# Design review of a minibinder against a Thalassotalea lipoprotein

The target was a lipoprotein from Thalassotalea, and the sequence used may represent just one domain of it. Its binding site consisted of two stretches of beta strand and the loops around them. The binder was a 73-residue miniprotein. All structures here were computed, and each edit's effect came from comparing predicted interfaces rather than from measurement.

Target sequence: MFKHSVILLLLTVITACANRSTNLTQMNTDIRHYITANDMTAVDRVTSFRFHGWNSISDEFLVLTSSPKRKYLIELLGYCSDIRWAHTIKLERSMDSSLHAKFDSIGIPGQPALNCRIEKIYPITSEQEDVIFAIKNPPEEETSNQ

Starting binder: ENYYDDDYFYLILKKRNGIEDVALRYPSDYFDEVISVLKSLIKDNFYVRMLSAPKKDREEFLKILKEILEEFR

The two are predicted to dock like this:
């Protein structure tokens, strides 16, 4: 009896921690599934990139905007947890006019140890951006009946 | 329509003679924090390439930004 109670307690604790971690992990997993399901192809370089804006998604993904029709889903190497909540980001590029996977990075001014390298760049449409943001902020009512 | 939100300060700064870009996105109640970050960046030879400020704060923000720019060249 005591062994089963300890196992239940441990499972409950793991489930609670996994729920917080699983929500972020599930978000990242759903984004990767979307990438695969839509046969999205990463590009090594974006020419004529002008930094015009950004939106955080998770600790592994964000969107960079060069113009209203030129938006890019960025996959970061490893976990970049501070970037999710940052009010200020720094884009460090090897060349001023372009964005390069594997050579360019995202950071936070005042945090020199934080240097989150860009692993993959996916050009996305506004429609694809909307789907990705819905993964980040799922409508509550859709999960209740449908 | 707009890719920015009236509830936010949005700024893009570029380093003069460099290739660093900095983007700021702060909620409207962070006015003093935005000013502090801007002073630090302008002192570090950044210039403001793009800005958007909440409607209610825009006039005061631009006045202070002008004073900062005059102070640091």
């Amino acid at each position: 009896m005591f062994k089963h109670s300890v196992i239940l307690l441990l499972l409950t604790v793991i489930t609670a921690c996994a729920n917080r971690s699983t929500n972020l992990t599930q978000m990242n997993t759903d984004i990767r599934h979307y990438i695969t399901a839509n046969d999205m192809t990463a590009v090594d370089r974006v020419t004529s990139f002008r930094f015009h804006g950004w939106n955080s998604i998770s600790d592994e993904f964000l969107v960079l905007t060069s113009s209203p029709k030129r938006k890019y889903l960025i996959e970061l190497l490893g976990y970049c947890s501070d970037i999710r909540w940052a009010h200020t980001i720094k884009l460090e590029r090897s060349m001023d006019s372009s964005l390069h996977a594997k050579f360019d990075s995202i950071g936070i001014p005042g945090q020199p140890a934080l240097n989150c390298r860009i692993e993959k760049i996916y050009p996305i449409t506004s429609e694809q951006e909307d789907v990705i943001f819905a993964i980040k902020n799922p409508p509550e009512e859709e999960t209740s009946n449908q | 329509e707009n890719y920015y939100d009236d509830d936010y300060f949005y700024l893009i700064l570029k380093k003069r003679n460099g290739i660093e870009d900095v983007a700021l996105r702060y909620p409207s109640d962070y006015f003093d924090e935005v000013i502090s970050v801007l002073k630090s960046l302008i002192k570090d030879n950044f210039y403001v390439r793009m800005l958007s400020a909440p409607k209610k704060d825009r006039e005061e923000f631009l006045k202070i930004l002008k004073e900062i720019l005059e102070e640091f060249r």

On the target, the strands ran from His52 to Asn55 and from Thr88 to Glu92, with Arg50, Phe51, His87, Arg93 to Asp96 and Pro109 in nearby loops. The binder's second strand, Glu20 to Pro27, paired with the target through backbone hydrogen bonds to His87, Ile89 and Leu91, while its first and third strands lay near target His52. Each candidate was a single edit to the binder, made on the best design so far.

## The paired strand and its neighbours

Judged against the starting design, Ala23Thr conferred greatly diminished predicted binding. Binder Ala23, midway along the second strand, had rested against target Phe51 and Trp54 while its backbone bonded to target Ile89. With threonine, the complex could not be modelled reliably. Threonine generally suits strands, but it branches right beside the backbone, and that bulk may have been hard to fit against the aromatic rings. Alanine stayed.

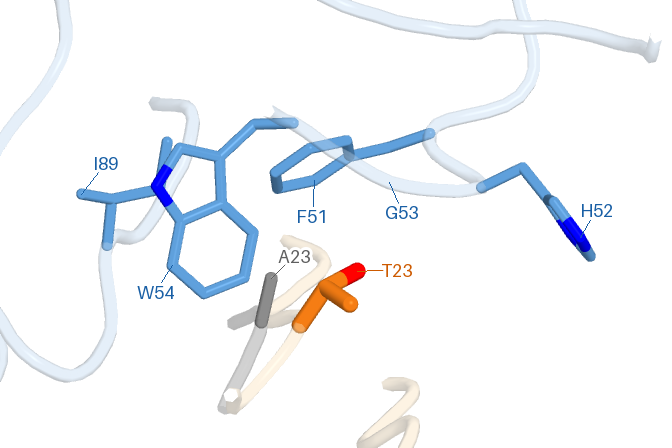
Ala23Thr beside target Phe51, His52, Trp54 and Ile89, with the old side chain in gray, the new one in orange and target residues in blue. Throughout, dashed lines are the polar contacts of just the one model drawn; the description keeps to bonds found in a majority of the models.

The model suggested that Arg49Met, on the binder's third strand, hindered recognition of the target. The arginine had leaned on target Arg50, despite their shared positive charge, and hydrogen-bonded to the backbone of target Phe51. Methionine removed the charge pairing but made no lasting contact. A greasy side chain may have been a poor match for this polar spot, although the contacts alone did not establish the cause. The edit was dropped.

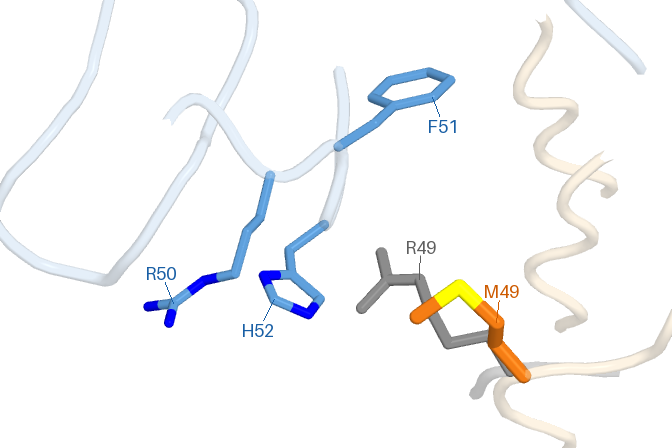
Arg49Met near target Arg50, Phe51 and His52.

With Leu24Met, the complex was predicted to strengthen. Both side chains sat against target Thr88, so the local contact did not explain the gain, though unbranched methionine may have adapted more easily to that surface. Elsewhere, binder Ile19 gained a backbone hydrogen bond with target Arg93 and lost its contact with target Ser94. Binder Arg49 lost its bond to target Phe51, and binder Met50 left target His52. The edit was carried forward.

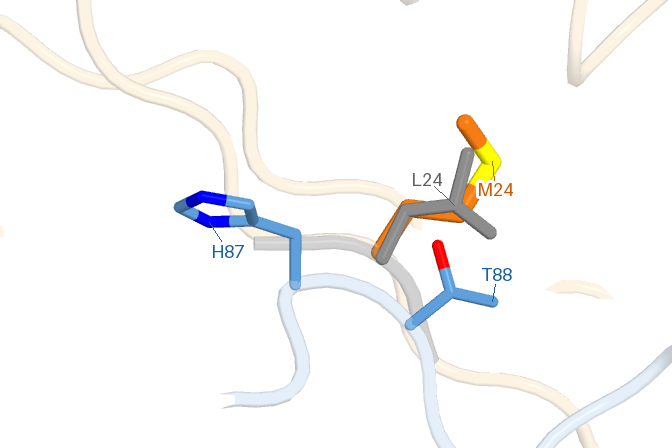
Leu24Met beside target His87 and Thr88.

Carrying Ile19Leu, the modelled complex appeared more stable than the best design so far. This residue sat in the loop leading into the binder's second strand, where isoleucine's only steady contact had by then been the backbone bond to target Arg93. Leucine kept that bond and also lay along target Arg93, Ser94, Met95 and Asp96, while binder Glu20 settled against target Lys90. Moving the branch one carbon outward probably let the side chain follow the target's loop more closely. Leu19 joined Met24 in the design.

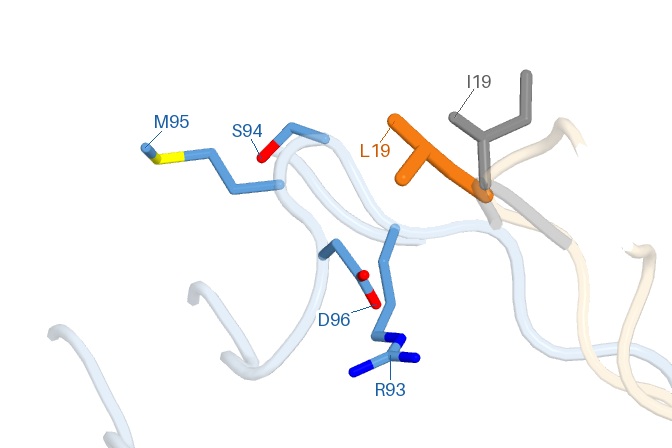
Ile19Leu against target Arg93, Ser94, Met95 and Asp96.

Compared with that design, Tyr26Leu gave much weaker predicted binding. Binder Tyr26, near the far end of the second strand, had lain against target His87 and hydrogen-bonded to target Thr88. The leucine candidate yielded no dependable placement on the target. Leucine has neither a flat ring nor a hydroxyl, so hydrophobic bulk alone seemed insufficient here, and tyrosine was retained.

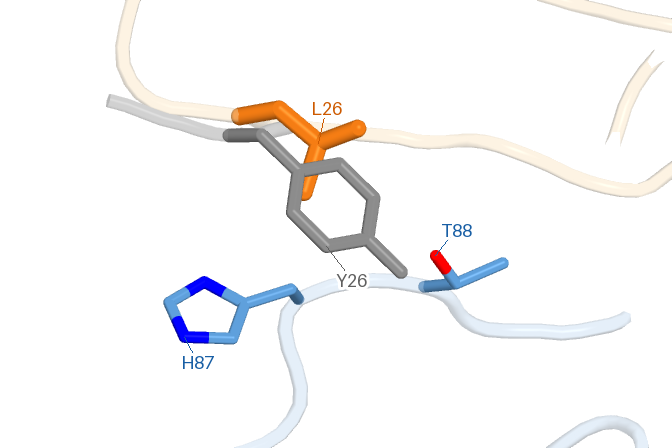
Tyr26Leu beside target His87 and Thr88.

In the model, Asp21Tyr had little effect on recognition of the target. Binder Asp21 had touched target Phe51 and formed a salt bridge with target Arg93. Tyrosine gave up the bridge, spread over target Phe51, Leu91 and Arg93, and preserved the backbone bond to Leu91. Binder Tyr10 lost contact with target Gly53, as did binder Glu20 with target Lys90. The added packing may have roughly offset these losses, and the design kept aspartate.

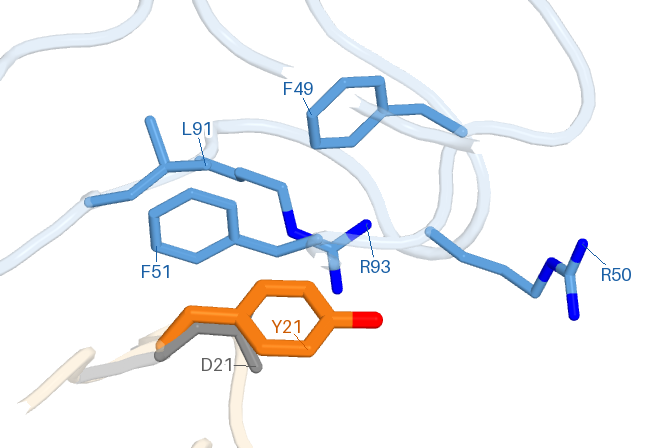
Asp21Tyr among target Phe49, Arg50, Phe51, Leu91 and Arg93.

## The flanking strands near target His52

Owing to Ile12Leu, on the binder's first strand, the complex strengthened in the prediction. Leucine rested on target His52 just as isoleucine had, and the visible changes were elsewhere. Binder Tyr10 left target Trp54 and Gly53 and hydrogen-bonded to the backbone of His52 instead. Binder Glu20 formed a salt bridge with target Lys90, and binder Tyr26 added packing against target Thr88. The new shape may have let the whole sheet seat itself better. Leu12 was kept alongside Leu19 and Met24.

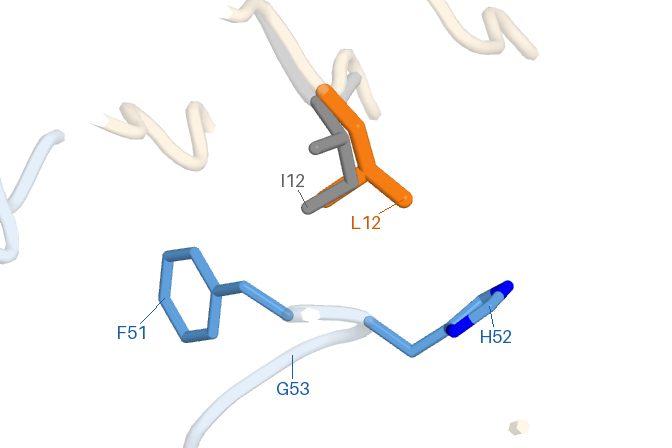
Ile12Leu near target Phe51, His52 and Gly53.

With Leu51Val, the computed complex appeared about as stable as the best design so far. Binder position 51, on the third strand, had no persistent contact with the target as either residue. That was consistent with a conservative swap outside the interface, and it was not adopted.

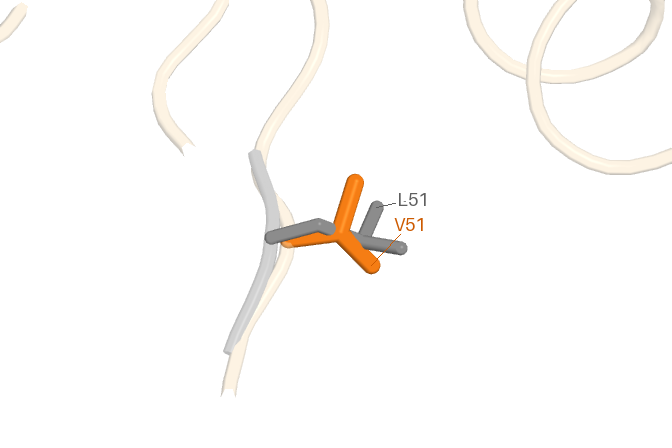
Leu51Val, with no target residue close enough to be drawn.

## Around target Trp54 and His87

Judged against the best design so far, Arg25Asn greatly reduced predicted binding. Binder Arg25 had lain along target Trp54 and hydrogen-bonded to its backbone, while its own backbone bonded to target His87. Asparagine only grazed those residues, and the binder shifted on the target. Arginine offers a long stem that can cover a ring and a polar tip that can reach beyond it; asparagine was probably too short for either role. Arginine stayed.

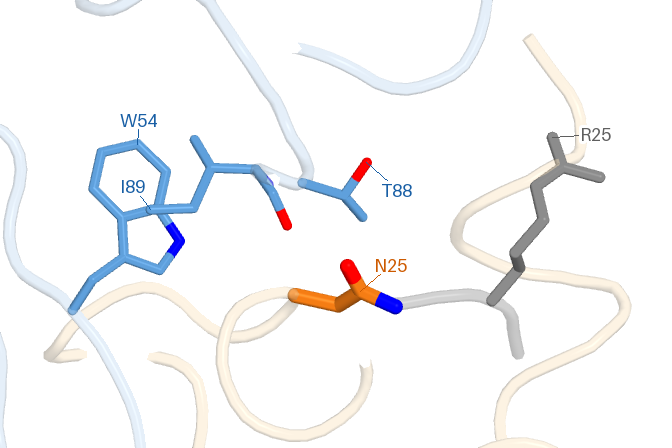
Arg25Asn near target Trp54, Thr88 and Ile89, with the old binder laid onto the new pose.

The model suggested that Ala23Gly left recognition essentially unchanged. Glycine lost alanine's contacts with target Phe51 and Trp54 but held the backbone bond to target Ile89, and binder Leu12 came into contact with Phe51. Set beside the threonine result, this implied that staying small mattered more here than the methyl group's packing. With no gain to carry forward, alanine remained.

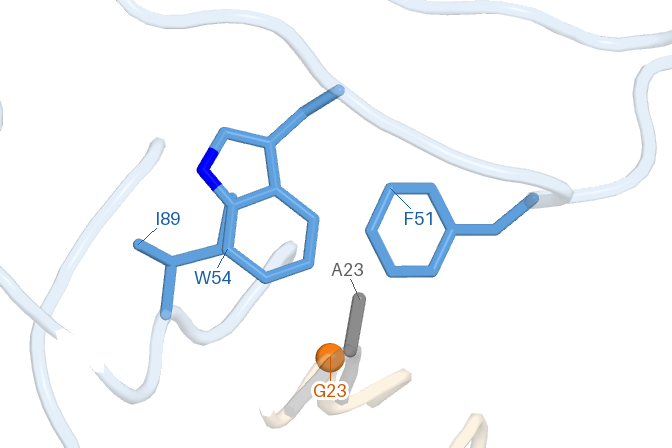
Ala23Gly beside target Phe51, Trp54 and Ile89.

## The binder's first strand and amino terminus

With Tyr10Leu, the predicted complex weakened sharply. Binder Tyr10 had hydrogen-bonded to the backbone of target His52, and without it the model found no trustworthy arrangement of the two proteins. Leucine's side chain cannot make that bond. The ring may also have supported the binder's own sheet, a role this edit could not separate from the hydrogen bond. The edit was discarded.

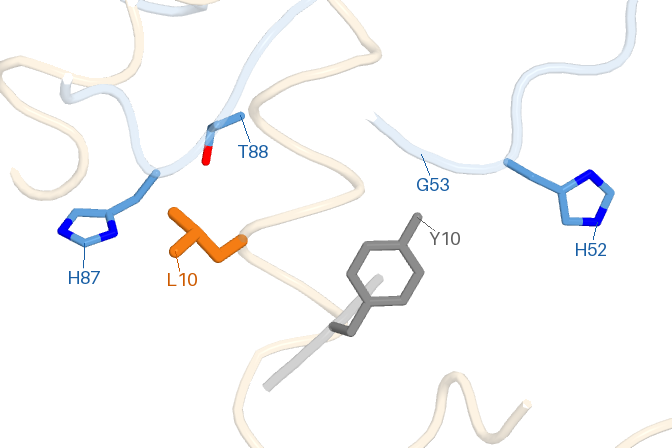
Tyr10Leu near target His52, Gly53, His87 and Thr88, with the variant laid onto the earlier design's pose.

Carrying Glu1Asp, the modelled complex appeared about as stable as before. The glutamate at the binder's amino terminus had made no regular contact, and aspartate merely brushed target Asn55. Shortening an acidic side chain so far from the core seemed to matter little, and glutamate was left in place.

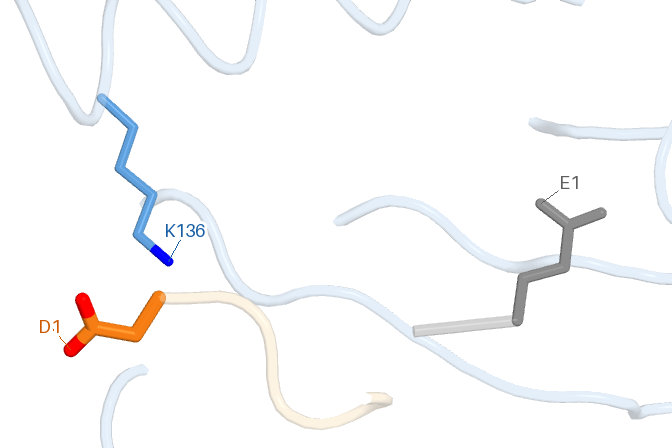
Glu1Asp with target Lys136, the old binder laid onto the new pose.

## The paired strand from target Glu92 to His87

Relative to the best design so far, Glu20Tyr conferred diminished predicted binding. Binder Glu20 had lain against target Lys90 and formed a salt bridge with it, although it was also close to the like-charged target Glu92. Tyrosine touched both residues and hydrogen-bonded to Glu92, but could not supply the bridge. The charge pairing with Lys90 was apparently worth more than the new contacts, so glutamate stayed.

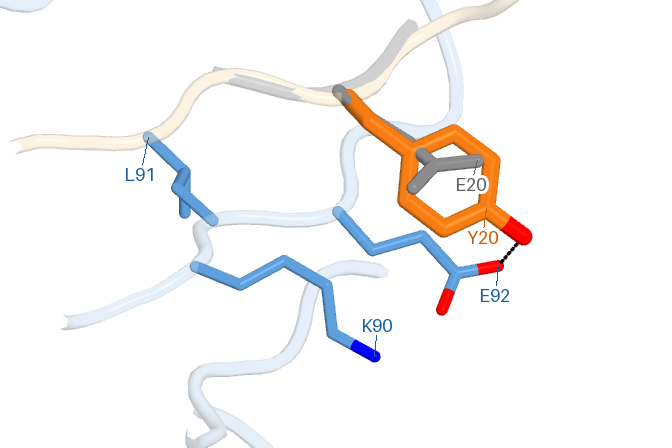
Glu20Tyr beside target Lys90, Leu91 and Glu92.

The model suggested that Val22Glu severely hindered recognition. Binder Val22 had nestled against target Lys90 and Pro109, whereas the glutamate candidate could not be placed with any certainty. A nearby lysine might seem to invite an acid, but valine had probably been using the lysine's hydrocarbon stem and the proline ring as a nonpolar seat. Glutamate also favors strands less than valine does. The edit was rejected.

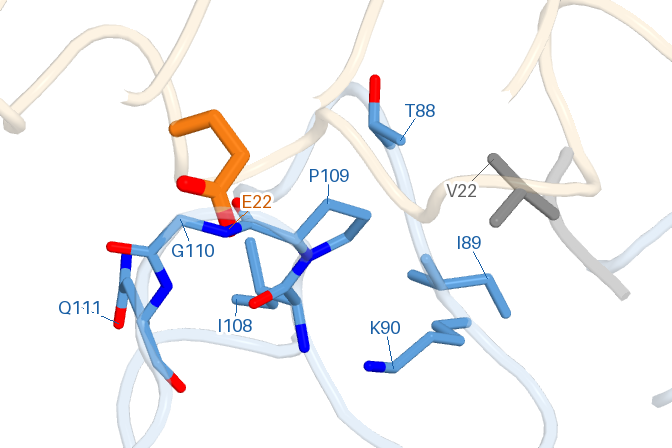
Val22Glu near target Thr88, Lys90 and Pro109, with the variant laid onto the earlier design's pose.

Owing to Ala23Gln, the complex was predicted to weaken. Glutamine kept alanine's contacts with target Phe51, Trp54 and Ile89, reached target His52, and hydrogen-bonded to the backbones of Phe51 and His52. However, binder Tyr10 and Leu12 both lost their hold on His52, and binder Tyr26 lost its packing on target Thr88. The longer side chain seemed to win contacts by displacing its neighbours. Being unbranched near the backbone may have made it less disruptive than threonine, but alanine was still preferred.

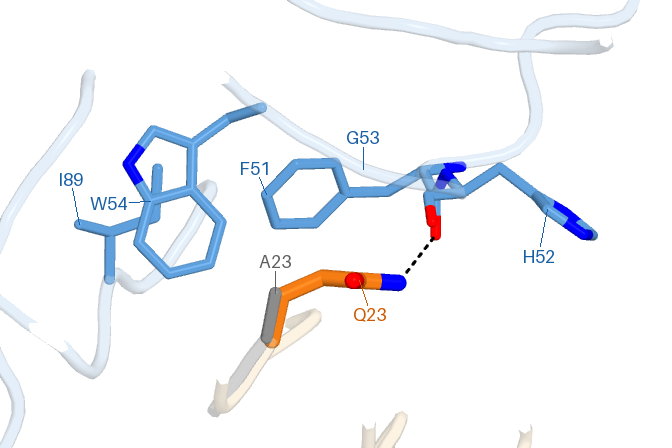
Ala23Gln among target Phe51, His52, Gly53, Trp54 and Ile89.

Carrying Tyr26Gln, the computed complex appeared far less stable than the best design so far. Tyrosine had by then been resting on both target His87 and Thr88 and hydrogen-bonding to the latter; glutamine produced no credible binding geometry. Since neither a polar amide nor nonpolar leucine could replace it, the position probably depended on the ring, perhaps together with its hydroxyl. Tyrosine was kept.

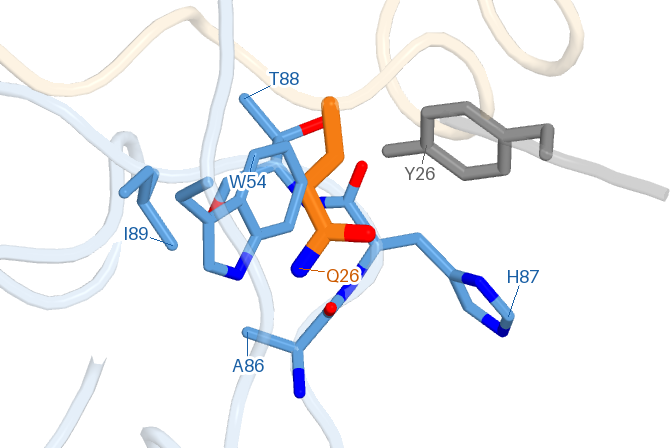
Tyr26Gln near target Trp54, His87, Thr88 and Ile89, with the variant laid onto the earlier design's pose.

## Contacts around target His52, Pro109 and Arg50

Judged against the best design so far, Tyr10Gly caused a large drop in predicted binding. It removed the side chain that had bonded to the backbone of target His52, and the binder's position on the target became uncertain. Glycine may also have loosened the first strand. Together with the leucine result, this pointed to a need for tyrosine's shape or polar tip, and the edit was not kept.

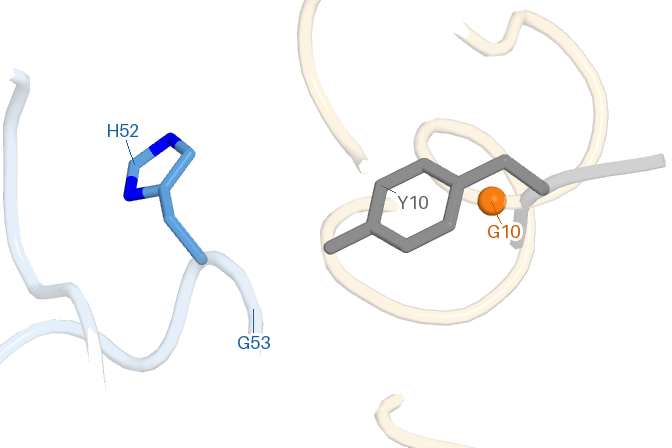
Tyr10Gly near target His52 and Gly53, with the variant laid onto the earlier design's pose.

The model suggested that Val22Ala strongly impaired recognition. In place of valine's fit against target Lys90 and Pro109, the alanine candidate gave no reliable complex. Alanine introduced no charge, so charge alone was unlikely to explain the earlier glutamate result. Both edits removed a branched, nonpolar, strand-favoring side chain, which was the likelier common cause. Valine stayed.

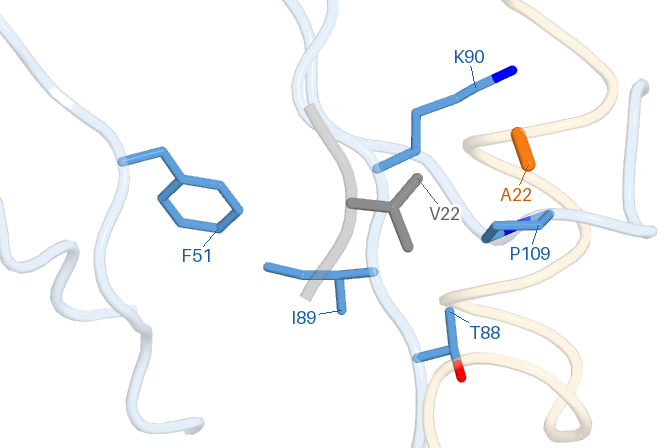
Val22Ala near target Thr88, Lys90 and Pro109, with the variant laid onto the earlier design's pose.

With Arg49Asp, the predicted complex held about as well as before. Arginine had again been lying against target Arg50 and bonding to the backbone of target Phe51, while aspartate made only a glancing contact with Arg50. Binder Lys14 also lost its salt bridge with target Asp96 and its proximity to the like-charged target Arg93. Favorable charge near Arg50 may have offset the losses, which neutral methionine could not have done, though that edit was made on an earlier design. Arginine remained.

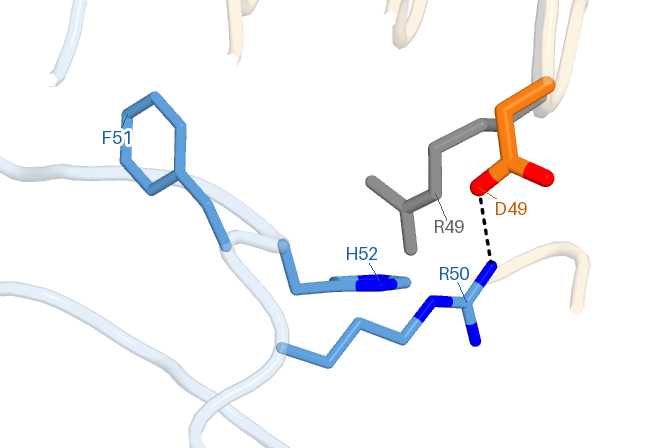
Arg49Asp near target Arg50, Phe51 and His52.

## What the target wants from a binder

The best design overall was Ile12Leu+Ile19Leu+Leu24Met. It was predicted to bind far better than the starting design, and its interface was modelled with confidence.

Final binder: ENYYDDDYFYLLLKKRNGLEDVAMRYPSDYFDEVISVLKSLIKDNFYVRMLSAPKKDREEFLKILKEILEEFR

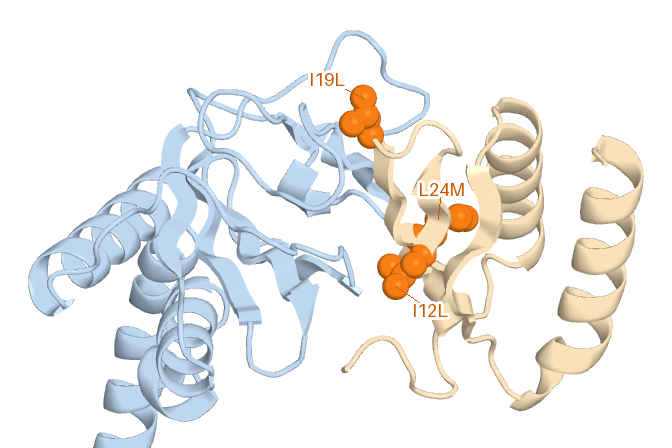
The whole final complex, with the target in pale blue, the binder in pale orange and the side chains that differ from the start as orange spheres.

The predictions favored a binder strand paired with the target's backbone from His87 to Arg93, with closely fitted side chains along it. The binder positions that carried the interface were a branched, nonpolar Val22 against target Lys90 and Pro109, a long Arg25 across target Trp54, an aromatic Tyr26 on target His87 and Thr88, and Tyr10 reaching the backbone of target His52. Binder position 23 did best as alanine or glycine, and position 20 as an acid facing target Lys90.

The predicted gains all came from reshaping hydrophobic side chains at similar size: leucine at binder position 12 on target His52, leucine at 19 along the target's Arg93 to Asp96 loop, and methionine at 24 on target Thr88. Binder positions 1, 21 and 51 tolerated the edits tried, and position 49 accepted either charge but fared worse with methionine. The predictions argued against replacing either of the two tyrosines, shortening Arg25, shrinking or charging Val22, trading away the Glu20 salt bridge, or enlarging position 23, even when the larger residue made more contacts of its own.